The target was a fungal peptidylprolyl isomerase.

Target sequence: MGVTVERLGGGDGQNFPKPGDKVTIHYSGTLKSNGNKFDASYDRNAPFTCTIGVGQVIKGWDEGVPQLSVGEKAKLHVTHDYAYGDRGFPPVIPAKSDLIFEVELLKIN

Starting nanobody binder, numbered sequentially along the chain: QVQLVESGGGLVQAGGSLRLSCAASGSISNVLVEGWYRQAPGKQRELVAAIDRKGKIEYADSVKGRFTLSRDNAKNTVYLQMNSLKPEDTAVYYCNVWNGIDYWGQGTQVTVSS

Backbone model:
Amino acid sequence: MGVTVERLGGGDGQNFPKPGDKVTIHYSGTLKSNGNKFDASYDRNAPFTCTIGVGQVIKGWDEGVPQLSVGEKAKLHVTHDYAYGDRGFPPVIPAKSDLIFEVELLKIN
Amino acid sequence: QVQLVESGGGLVQAGGSLRLSCAASGSISNVLVEGWYRQAPGKQRELVAAIDRKGKIEYADSVKGRFTLSRDNAKNTVYLQMNSLKPEDTAVYYCNVWNGIDYWGQGTQVTVSS
């Protein structure tokens, strides 16, 4: 259904992002088709910061990340229509790519 | 707010050349992809050329051999050299930068007359 959250553990069970919150996340993204990593914040030793729930990032993150509490790790299984769709992001992400993100929600605001 | 500013557009005769440049007004960290898209009237915005961190470039088939994308990392500027221009290249050309967040310029008009 666009994005499926596979919980990997952790999380405080209490502090969940709301639309408009600034979230800080470590992530690793792979192409579902071949398992190839296209990006990871871990490789840069720098977490990624964005505003969630407002369309700044892909729909799979906007809907998946708010299901995590602070400190939680999960895999987000994202169909291409909830990712970059027909456009993709060539040359990094081909058109119509389903993506898997392993994410760790580090903090909210 | 960081803004992307395109320059180099204009009116040119078929067979001519233009060089587009895109500069950021500030710093965008951890850029993964940068390049150019275009949109002709009544059509969807389409990729022209894009380059990743490793220097891999993808060109639209319609521009291969005619357009060259290059990057000057010292100036944080991306260039699109457009040669052998055709009327069908007429469009608004948009600079694009992506670091997980999508950044777009306002666009620059390129018009190729026959």

All structures and binding outcomes here were computed, with no affinity measurements behind them.

## Mutant 1: D52S

D52S, in the binder's CDR2, scored about level with the starting design, which remained the incumbent. Serine lay against target P91 just as aspartate had, suggesting that this contact did not need a negative charge.

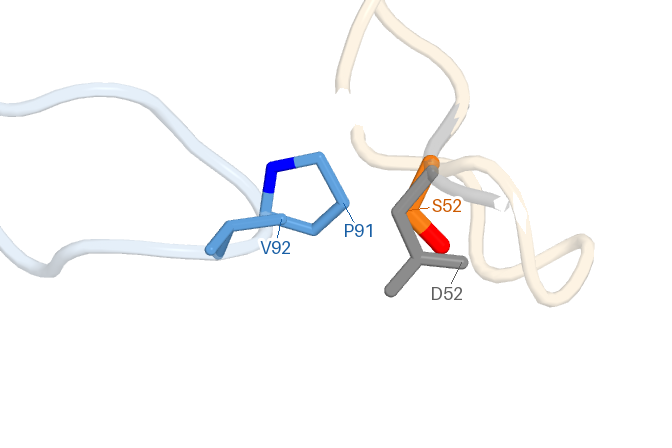
D52S beside target P91 and V92, with the old side chain in gray, the new one in orange and target residues in blue. Here and below, any dashes link polar atoms that lie close in one sampled model; the description keeps to bonds found in a majority of the models.

## Mutant 2: I51L

The CDR2 mutation I51L left the modelled interaction essentially unchanged and was not kept. Both isomers only grazed target P91, so moving the branch point probably mattered little.

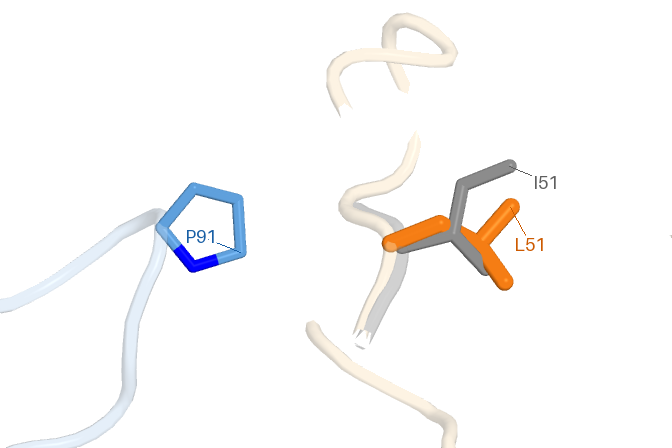
I51L near target P91.

## Mutant 3: D52H

D52H was predicted to destabilize the complex severely. Aspartate had rested on target P91, but the histidine mutant could not be placed reliably on the target. A ring may have been too bulky for a site that accepted aspartate and serine.

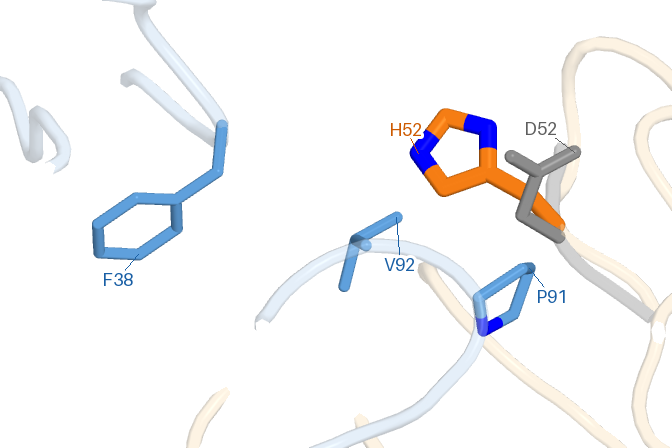
D52H with target F38, P91 and V92.

## Mutant 4: D52Q

D52Q also scored far below the incumbent, and its binding geometry was uncertain. Glutamine and histidine both reach farther than aspartate or serine, which pointed to limited room beside target P91.

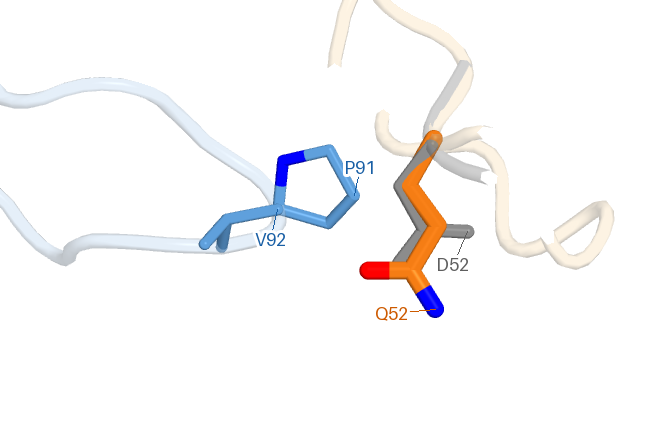
D52Q with target P91 and V92.

## Mutant 5: N99D

N99D, in CDR3, was computed to be favorable and became the incumbent. The mutation added a negative charge with little change in shape, yet either residue merely brushed target F48. The contacts did not explain the gain.

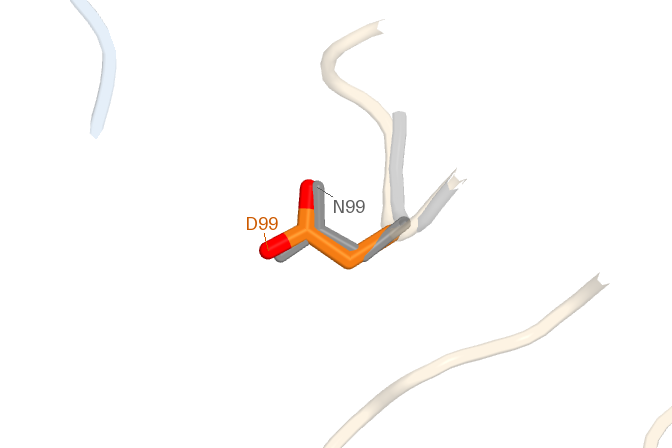
N99D, with no target residue close enough to be drawn.

## Mutant 6: A50G

With A50G in CDR2, the modelled interaction became much weaker. Alanine and glycine both made only marginal contact with target P90 and P91. The lost methyl group may have supported the binder's local structure, but the contacts offered no clear cause.

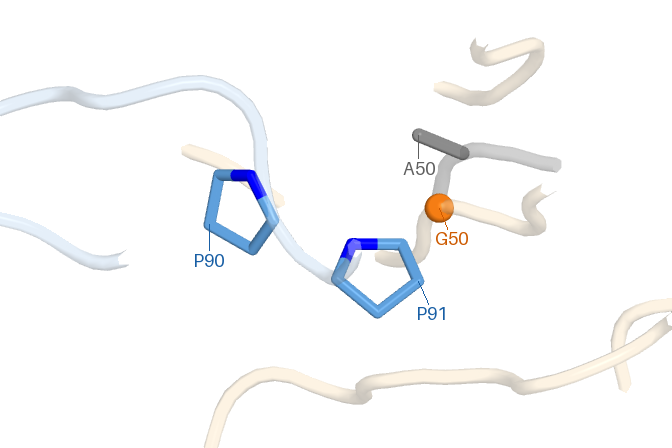
A50G near target P90 and P91.

## Mutant 7: V33L

The CDR1 mutation V33L was computed to be highly unfavorable. Valine had nestled against F89, P91 and V92 in a target loop, whereas leucine gave no dependable model of the complex. Both are hydrophobic, so the longer side chain probably fitted poorly.

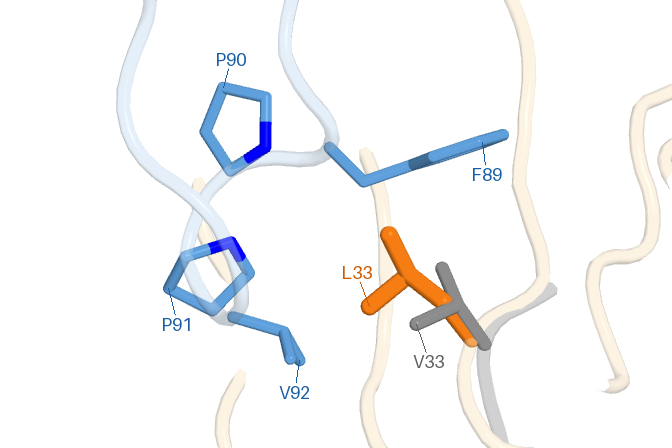
V33L with target F89, P90, P91 and V92.

## Mutant 8: D102Y

D102Y, in CDR3, scored far below the incumbent. Aspartate had formed a salt bridge with target R87 and lain against target F89. Tyrosine removed the charge and added bulk, and no trustworthy binding arrangement emerged.

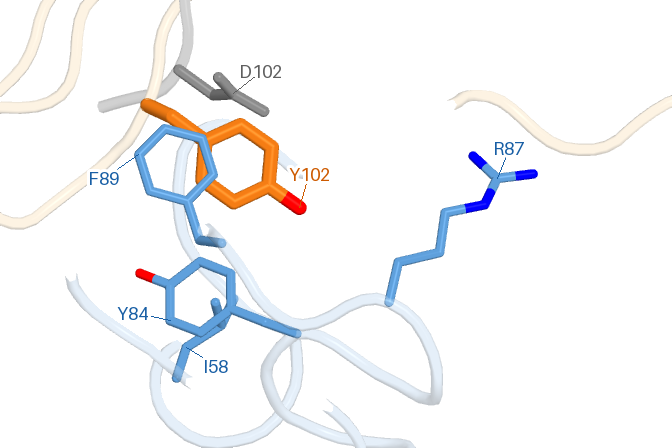
D102Y with target I58, Y84, R87 and F89.

## Mutant 9: D102Q

D102Q was likewise predicted to destabilize the complex greatly, leaving the binder's placement in doubt. Glutamine can form hydrogen bonds but, like tyrosine, is uncharged. Losing the salt bridge to target R87 was the likeliest shared cause, although both replacements were also larger.

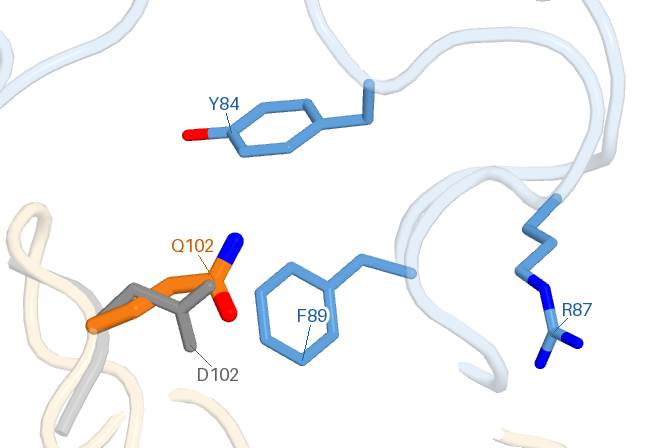
D102Q with target Y84, R87 and F89.

## Mutant 10: L32D

L32D, in CDR1, made the modelled interaction much weaker. Leucine had leaned on target D39, and aspartate put a like charge beside that residue, probably causing repulsion. Elsewhere, binder N96 gained contact with target F89, while binder E58 lost contact with target P91.

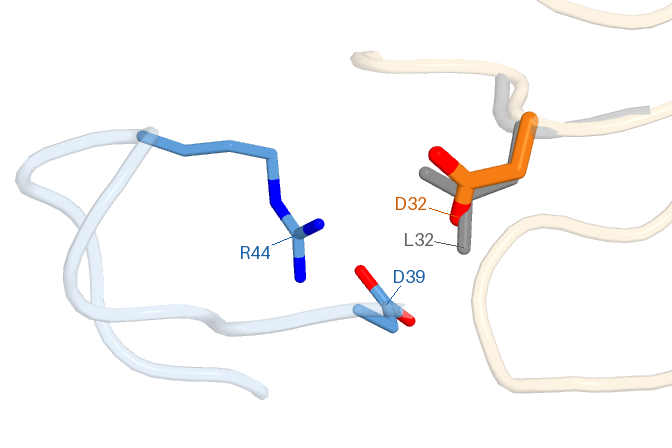
L32D with target D39 and R44.

## Mutant 11: A50T

A50T scored below the incumbent. Threonine formed a hydrogen bond to the backbone of target P90, which alanine had scarcely reached, but this apparently did not offset the cost of a larger, polar group. Given the glycine result, alanine seemed the best-sized of the three.

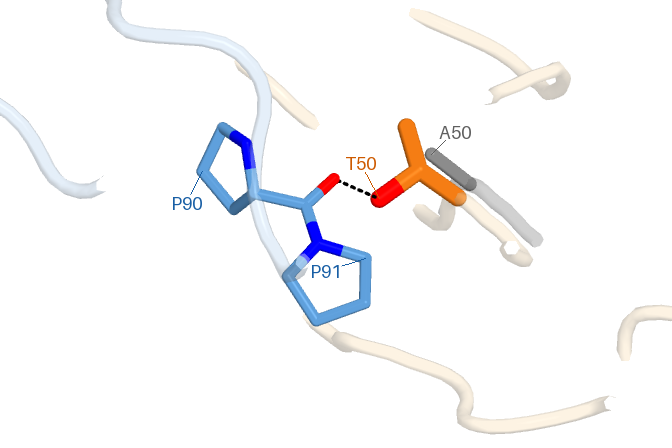
A50T with target P90 and P91.

## Mutant 12: L32I

L32I was predicted to stabilize the complex and joined N99D in the incumbent. Isoleucine sat against target D39 as leucine had, again without introducing a charge. Its branching closer to the backbone may have improved the fit, though no new contact accounted for the gain.

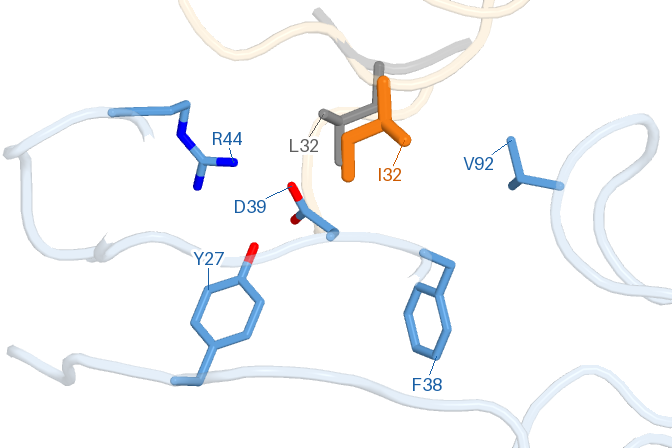
L32I with target Y27, F38, D39, R44 and V92.

## Mutant 13: N30S

The CDR1 mutation N30S was computed to be unfavorable. Both residues touched R44, in a target helix, so the contacts left the loss unexplained. The longer asparagine may have offered a better polar partner for the arginine.

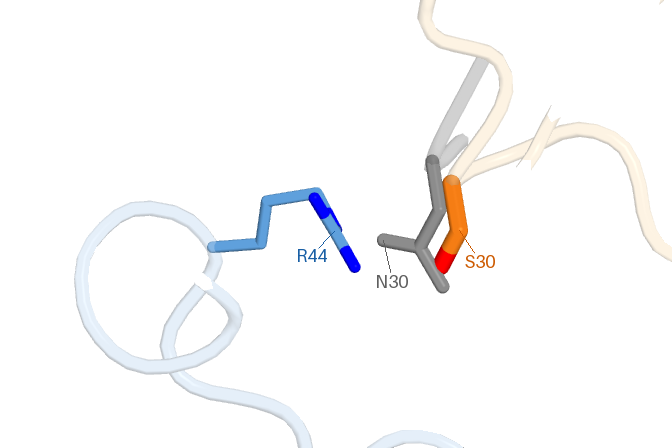
N30S beside target R44.

## Mutant 14: V33L

V33L, now made with L32I present, scored far below the incumbent. Valine's fit against target F89, P91 and V92 again gave way to an unreliable model of the complex. Changing the neighboring binder residue had evidently not made room for leucine.

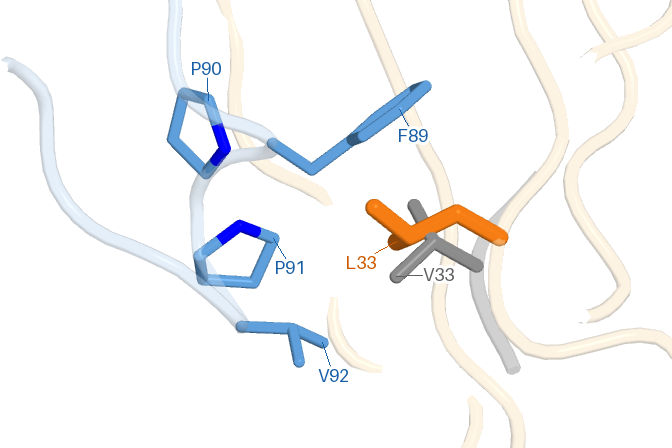
V33L in the L32I background, with target F89, P90, P91 and V92.

## Mutant 15: G100L

With G100L in CDR3, the modelled interaction grew stronger, and this mutant became the incumbent. Glycine, lacking a side chain, had only skimmed target F48, V57 and Y84. Leucine packed against target Y27, F48 and W61, probably burying nonpolar surface in an aromatic pocket that had been left unfilled.

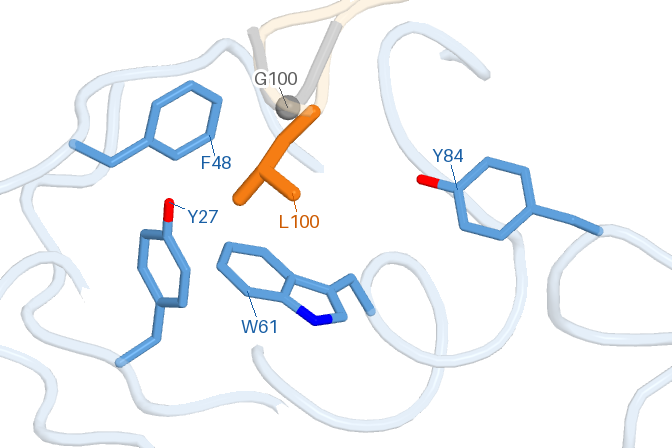
G100L with target Y27, F48, W61 and Y84.

## Mutant 16: V33M

V33M was predicted to destabilize the complex substantially. Methionine kept valine's contact with target F89 but lost those with P91 and V92. Binder I32 and W98 now met target V92, and binder E58 no longer touched target P90. As with leucine, extra length seemed to disturb the fit against this loop.

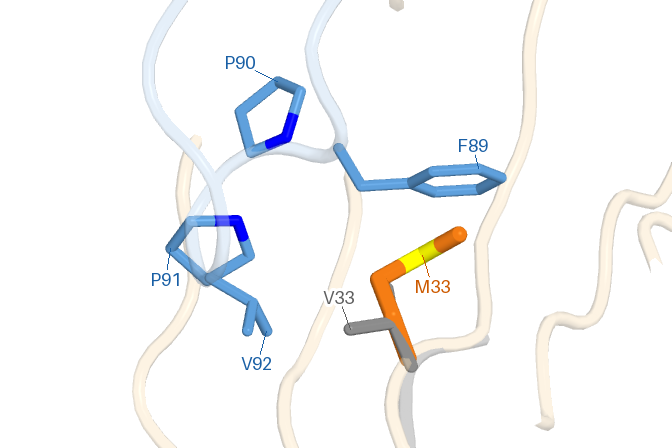
V33M with target F89, P90, P91 and V92.

## Mutant 17: I32H

I32H was computed to be strongly unfavorable. Histidine retained isoleucine's contact with target D39 and added a hydrogen bond to it. Binder N96 also reached target F89, but binder V33 lost its contact with target P91. Together with L32D, this suggested that polar residues suited the position less well than aliphatic ones.

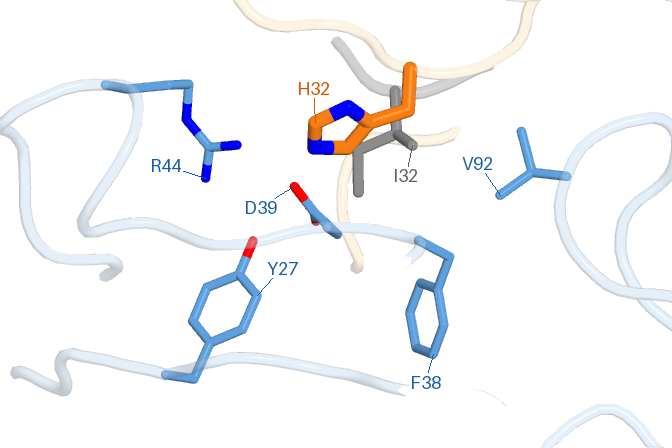
I32H with target Y27, F38, D39, R44 and V92.

## Final design and target preferences

The best design carried L32I+N99D+G100L and scored far above the starting nanobody, with a confidently predicted interface.

Final sequence: QVQLVESGGGLVQAGGSLRLSCAASGSISNVIVEGWYRQAPGKQRELVAAIDRKGKIEYADSVKGRFTLSRDNAKNTVYLQMNSLKPEDTAVYYCNVWDLIDYWGQGTQVTVSS

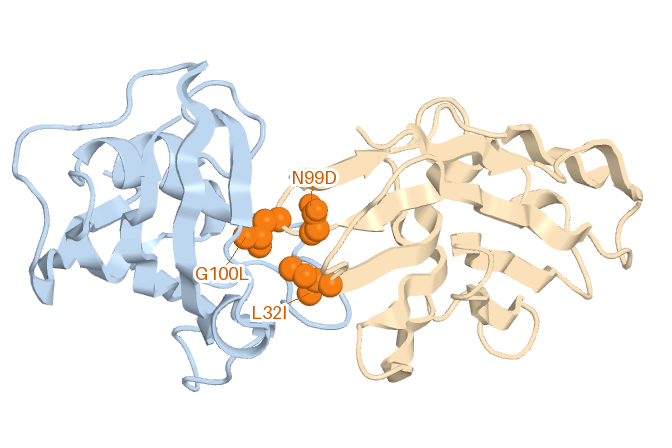
The final complex, with the target in pale blue, the binder in pale orange and the side chains that differ from the start as orange spheres.

The predictions favored hydrophobic side chains matched to the available space. On the binder, these were leucine at 100 for the target's Y27, F48 and W61 pocket, valine at 33 against the loop bearing F89, P91 and V92, and isoleucine at 32 beside target D39. Small residues suited the positions near target P90 and P91: alanine at 50, and aspartate or serine at 52.

Among polar residues, the predictions favored aspartate at binder position 102 to pair with target R87, and asparagine at 30, which hydrogen-bonded to target R44 in the final model. Aspartate was also preferred at 99, for no evident reason.

Other binder residues contributed contacts but were never varied. W98 lay among target F38, Y84, F89 and I93, and I101 met target F48 and Q56. Y37, N96 and W104 surrounded target R87, while L47, K56 and E58 covered the target's P90 and P91 pair. R53 formed a salt bridge with target D39, despite lying near the like charge of target R44.

The predictions disfavored longer side chains at binder positions 33 and 52, glycine or threonine at 50, serine at 30, aspartate or histidine at 32, and uncharged replacements at 102. An added hydrogen bond, as at 50 or 32, was not enough on its own to improve predicted binding.